Scientist: The target is UPF0145 protein BT_3410: MLVTTTPIIEGKRIVKYYGIVSGETIIGANVFRDLFASIRDIVGGRSGAYEEVLRMAKDTALQEMQAQAAKLGANAVIGVDLDYETVGGSGSMLMVTANGTAVTIED

The starting minibinder is: SDERRRIVREIIVGLARRFGLDLDGYELDEEHEDEFIFALLNAMRGLSKRDRKEFVEEMFRRLAEAAQ

The predicted pose of the binder on its target:
């Protein structure tokens, strides 16, 4: 599955539009608590943990989006964008959302 | 742990100020960390979609740099 932020893929022809596909994941307050407080090690510490949390959340949202596109019969998702929103009653969670347009491309 | 929280607070509060958010009145320590997290997430509701994306991505980037 080819995924791109661009509205077209140079050298390819869009032969079918399937519409909007999306995926999302949640970073809860418990994850922020763990990142802020519980993991502190000067040697070999969790320096990658902050990047990994955000990367894993983005990758999960993207994977869900791609799975939706695959079920429609698409071979690419174009115009992909990632967004963030606070959700929950008190704003206790951060939602990461991937959105794109599912298409079939050919040479 | 509380030393880590102090550094994290300084980064987040400083960044929030650049986006017009005021978190100065919230402490980040073991006793108050949930209140800080909720204040942070709630403050982000006031940002545009573009600014929220920039804030979240910059926040994680700065925290990662400080953890090195």
């Amino acid at each position: 599955m080819l995924v791109t932020t661009t509205p077209i893929i140079e050298g390819k022809r869009i032969v079918k539009y399937y519409g909007i596909v999306s995926g999302e994941t949640i970073i809860g307050a418990n994850v922020f608590r763990d990142l802020f407080a519980s993991i502190r090690d000067i040697v070999g510490g969790r320096s990658g943990a902050y990047e990994e949390v955000l990367r894993m959340a983005k990758d999960t949202a993207l994977q869900e989006m791609q799975a939706q596109a695959a079920k429609l019969g698409a071979n690419a998702v174009i115009g992909v964008d990632l967004d963030y929103e606070t959700v929950g009653g008190s704003g206790s969670m951060l939602m990461v959302t991937a959105n794109g347009t599912a298409v079939t491309i050919e040479d | 742990s509380d030393e880590r929280r102090r550094i994290v607070r300084e980064i987040i509060v400083g960044l929030a100020r650049r986006f017009g958010l005021d978190l100065d009145g919230y402490e980040l320590d073991e006793e108050h960390e949930d209140e800080f997290i909720f204040a942070l997430l709630n403050a982000m509701r006031g940002l545009s979609k573009r600014d929220r994306k920039e804030f979240v991505e910059e926040m994680f980037r700065r925290l990662a740099e400080a953890a090195q």

Colleague: All structures and binding outcomes here come from a model's predictions of each variant's interface, not from measurements.

Scientist: What happens with K to R at position 53 and E to R at position 54 of the binder?

Colleague: The predicted effect is positive, and this variant becomes the parent sequence. In helix 3, R53 keeps lysine's contact with target Y84 and adds a salt bridge to target D81. Position 54 makes no lasting contact either way. The bridge may explain the gain, but neither change is tested alone.

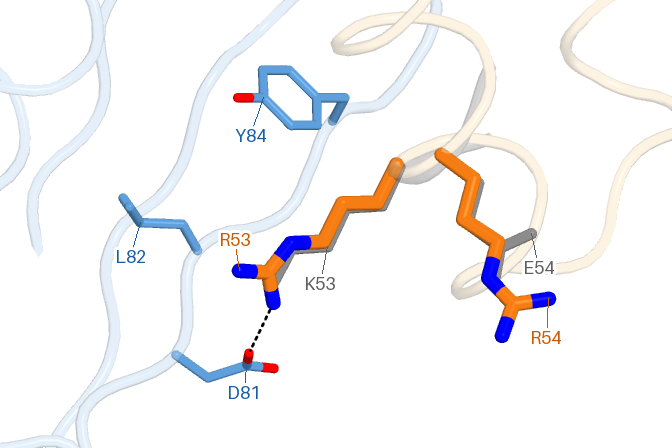
K to R at position 53 and E to R at position 54, with target D81 and Y84; old side chains are gray, new ones orange and target residues blue. These views use one predicted model apiece and draw its polar contacts as dashes; a bond that most other predictions lack is treated as absent in the text.

Scientist: And L to F at position 63?

Colleague: That variant is less likely to bind, by the model. The ring keeps leucine's contact with target Y50 and also reaches target F36, but binder L41 and N42 lose hydrogen bonds. The extra bulk may disturb the fit.

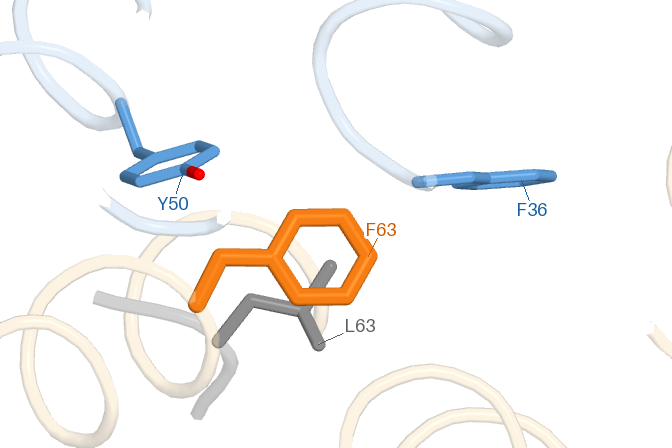
L to F at position 63, with target F36 and Y50.

Scientist: What about E to L at position 57?

Colleague: The predicted effect is negative. Glutamate lies against target Y84 and hydrogen-bonds to it, whereas leucine touches target L54 instead. That hydrophobic contact seems a poor substitute.

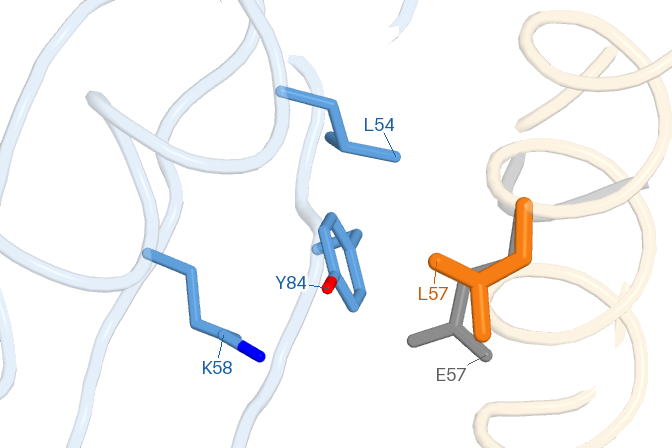
E to L at position 57, with target L54, K58 and Y84.

Scientist: S to A at position 1?

Colleague: Predicted binding is essentially unchanged, so serine stays. Its backbone hydrogen bond to target A37 gives way to a faint contact, suggesting that this terminal bond matters little.

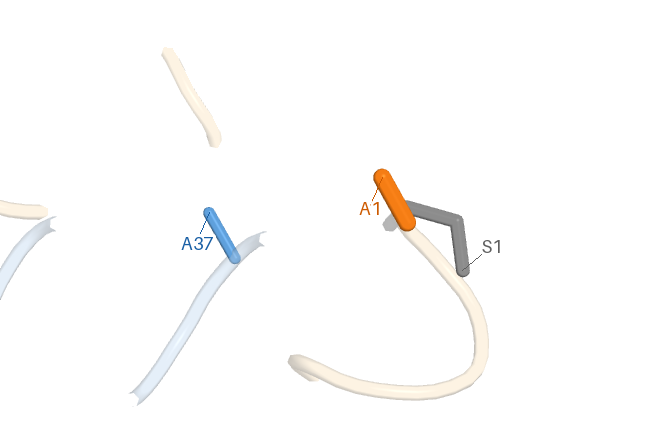
S to A at position 1, with target A37.

Scientist: How does F to H at position 60 fare?

Colleague: By the model, it is far less likely to bind. In helix 3, phenylalanine nestles among target F32, Y50, V53 and L54. The variant cannot be placed reliably, perhaps because the smaller, polar histidine suits this hydrophobic patch poorly.

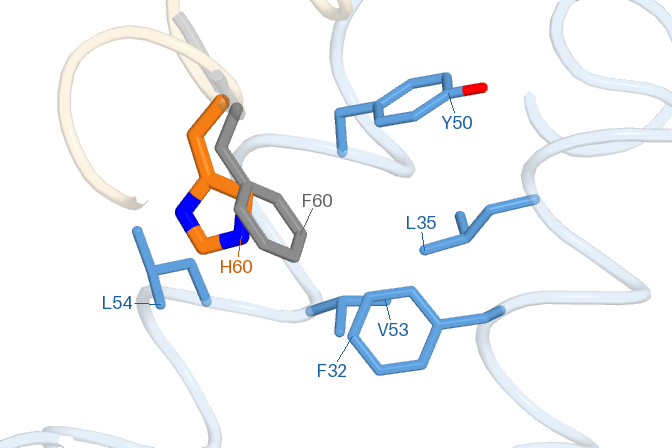
F to H at position 60, overlaid on the parent's pose, with target F32, Y50, V53 and L54.

Scientist: M to L at position 44?

Colleague: The predicted effect is positive, and L44 joins the parent sequence. Both side chains only graze target T86 and L94 from helix 2. Binder E33 gains a salt bridge to target R33 while other contacts disappear, so the contacts offer no clear explanation.

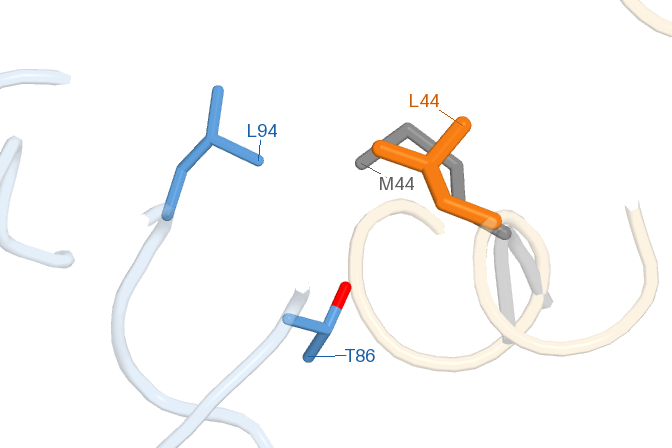
M to L at position 44, with target T86 and L94.

Scientist: What does R to Y at position 5 do?

Colleague: It makes little predicted difference, and R5 stays. Tyrosine keeps this helix 1 contact with target A37 and adds target F36, while binder S1 loses its backbone hydrogen bond. These may cancel out.

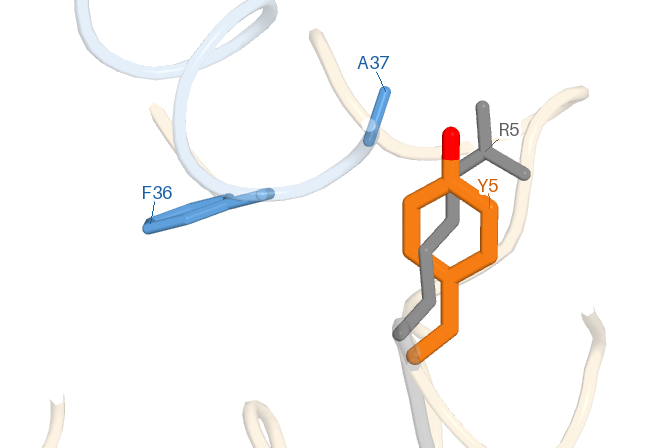
R to Y at position 5, with target F36 and A37.

Scientist: L to M at position 28, together with M to E at position 59?

Colleague: The predicted effect is strongly negative. Loop residue 28 still touches target F36, but residue 59 loses its slight contact with target F32, and contacts with target A37 and R33 drop away elsewhere. A charge near hydrophobic surface could be costly, though the changes aren't separated.

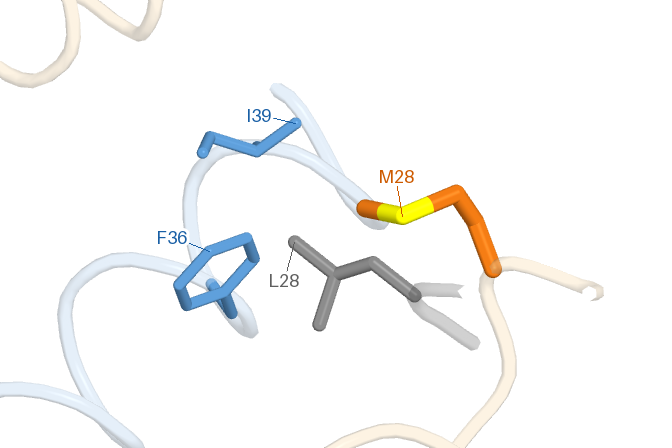
L to M at position 28, with target F36 and I39.

Scientist: And F to R at position 38?

Colleague: The model finds it about as likely to bind, so F38 remains. This helix 2 contact moves from target S92 to S90, a polar loop that apparently needs no aromatic partner here.

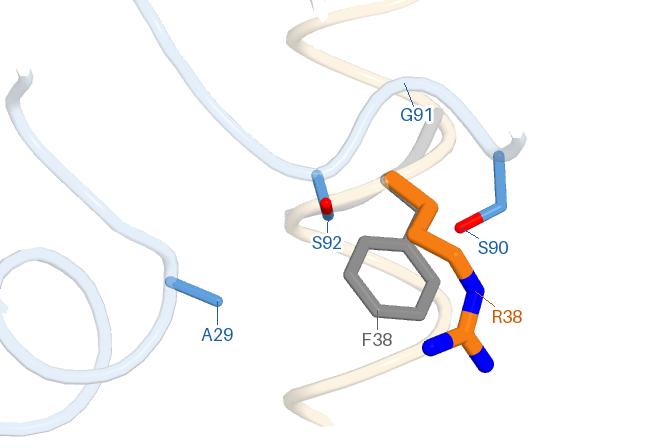
F to R at position 38, with target S90 and S92.

Scientist: I to V at position 37, plus F to H at position 60?

Colleague: This variant is far less likely to bind, by the model, and has no dependable placement. In the parent, I37 touches target A29, F32, R33 and F36, while F60 meets the hydrophobic patch. Histidine alone already causes a large drop, so valine's effect is unknown.

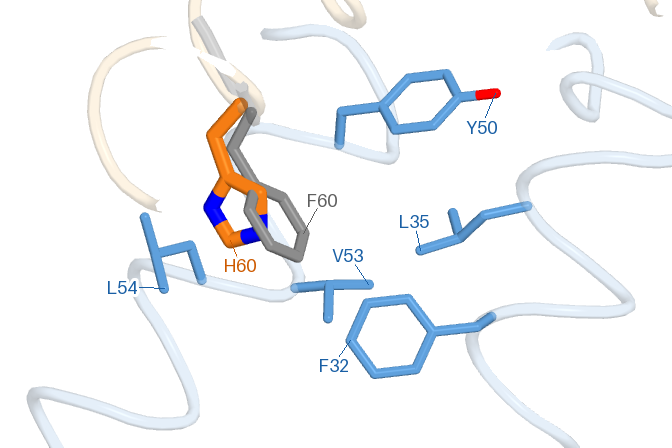
F to H at position 60, overlaid on the parent's pose, with target F32, L35, V53 and L54.

Scientist: V to I at position 56?

Colleague: The predicted effect is neutral, and valine stays. Both residues rest against target Y84 and L94, and the extra carbon finds no new partner.

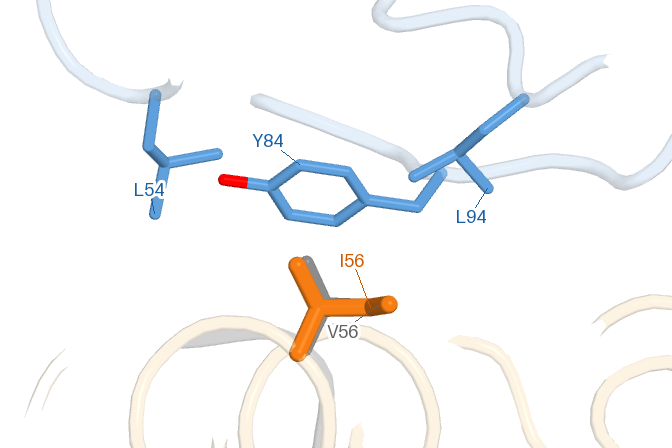
V to I at position 56, with target Y84 and L94.

Scientist: What about R to W at position 4?

Colleague: It is more likely to bind, by the model, and W4 enters the parent sequence. Arginine touches target I39 from helix 1. Tryptophan contacts target S38, I39 and Y50, and hydrogen-bonds to Y50 and the L35 backbone. Its broad ring and NH group plausibly suit this partly hydrophobic, partly polar surface.

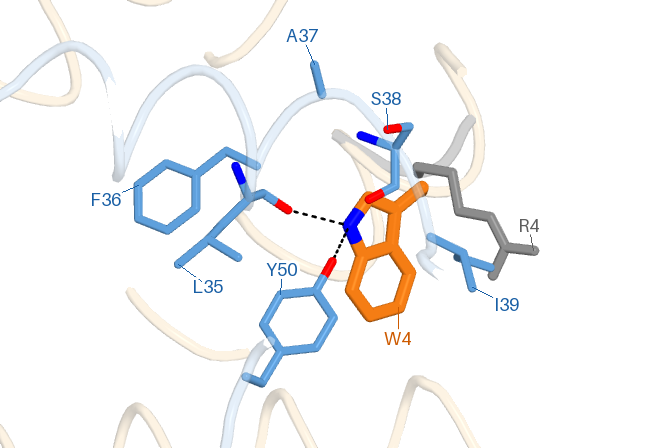
R to W at position 4, with target L35, S38, I39 and Y50.

Scientist: E to S at position 33?

Colleague: The prediction hardly moves, so E33 is kept. Glutamate leans on target R33 from helix 2, while the shorter serine scarcely reaches it. That contact appears dispensable.

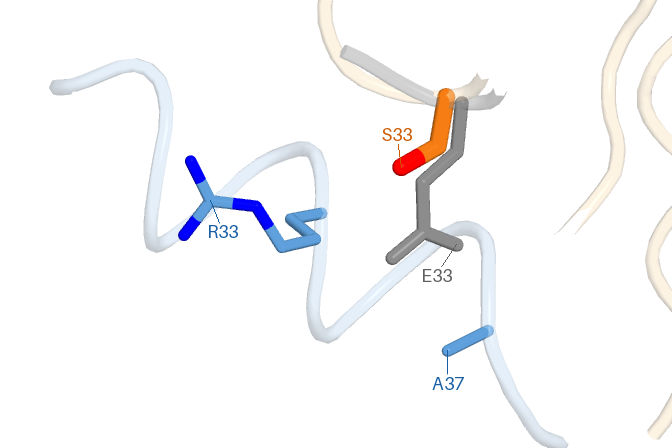
E to S at position 33, with target R33 and A37.

Scientist: R to H at position 45, with L to M at position 63?

Colleague: Together they have a negative predicted effect. Residue 45 still touches target T86, but hydrogen-bonds to it instead of the target's G88 backbone. M63 keeps target Y50 and adds target F36, while binder L41 and N42 lose hydrogen bonds. This echoes the F63 variant, though either change could be responsible.

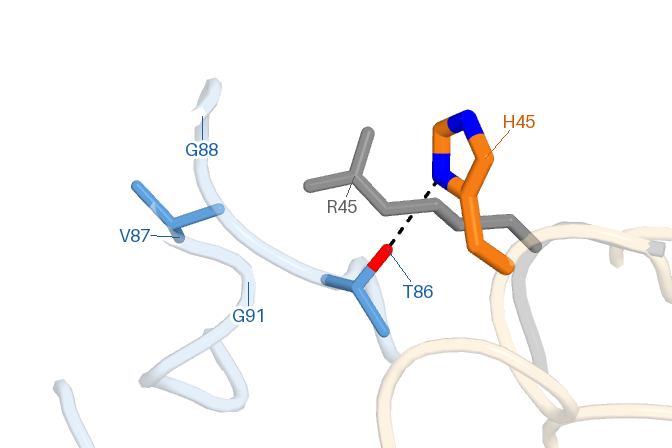
R to H at position 45, with target T86 and G88.

Scientist: E to M at position 57 and F to L at position 60?

Colleague: Binding is far less likely, by the model, which finds no reliable arrangement. The parent's E57 hydrogen-bonds to target Y84 and forms a salt bridge with target K58, while F60 contacts target F32, L35, V53 and L54. Methionine lacks the charge and leucine may underfill the patch, but their shares are unclear.

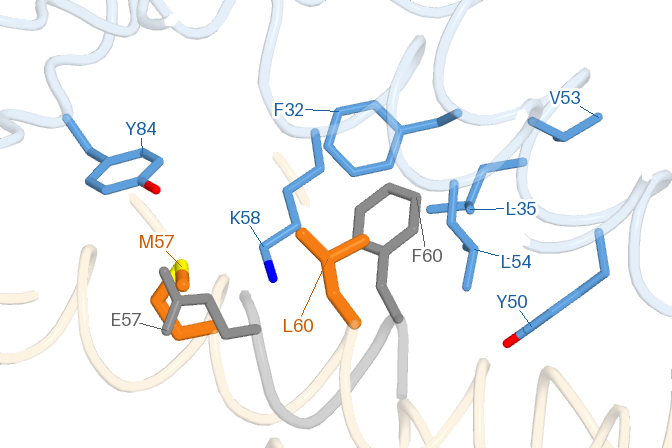
E to M at position 57 and F to L at position 60, with target F32, L54, K58 and Y84.

Scientist: L to M at position 41 and L to K at position 63?

Colleague: The predicted effect is strongly negative, and the binder shifts. M41 keeps target F32, S92 and M93 and adds L94, but loses the backbone hydrogen bond to target T86. K63 reaches target L35 and I39 besides Y50, and binder W4 loses its bond to target L35. Lysine's charge may suit those hydrophobic neighbors poorly, though neither change is isolated.

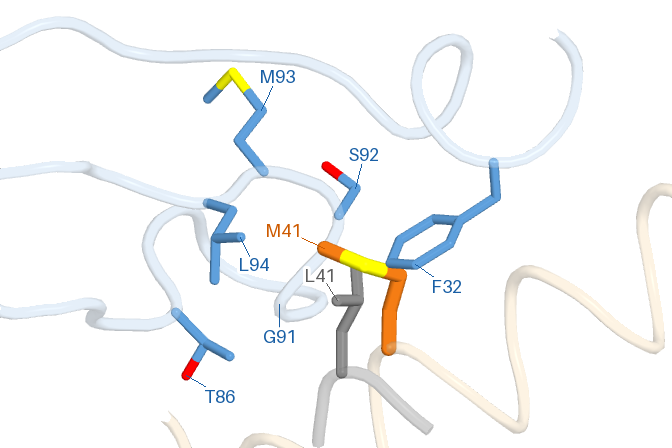
L to M at position 41, with target F32, T86, M93 and L94.

Scientist: Which design is best overall?

Colleague: The one carrying W4, L44, R53 and R54, which the model finds far more likely to bind than the start, with a confidently predicted interface: SDEWRRIVREIIVGLARRFGLDLDGYELDEEHEDEFIFALLNALRGLSKRDRRRFVEEMFRRLAEAAQ

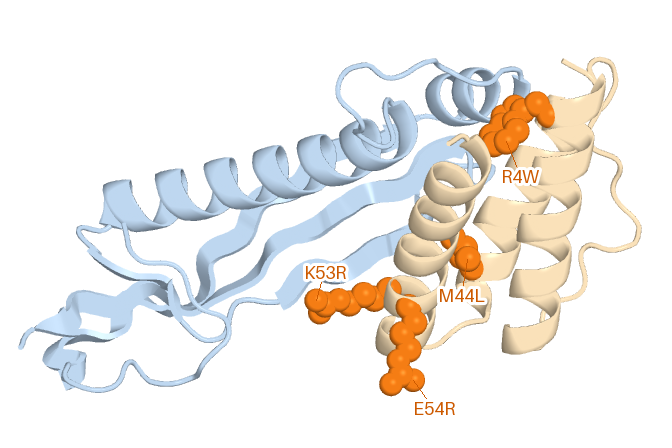
The final complex, with the target pale blue, the binder pale orange and side chains that differ from the start as orange spheres.

Scientist: What does this target want from a binder?

Colleague: The predictions favor a hydrophobic center, with phenylalanine at binder position 60 against target F32, L35, V53 and L54, tryptophan at 4 beside target I39 and Y50, and leucine at 44 and 63. Binder V8, I12, L28, F36, I37 and L40 surround target F36, and binder L41 meets target F32, though none is tested alone.

Around that center, they favor polar partners: binder E57 for target Y84 and K58, probably R53 for target D81, and possibly R45 for the target's G88 backbone. Binder positions 1, 5, 33, 38 and 56 tolerate the changes tried. The predictions argue against histidine at 60, leucine at 57 and phenylalanine at 63 and, less certainly, against charges at 59 or 63.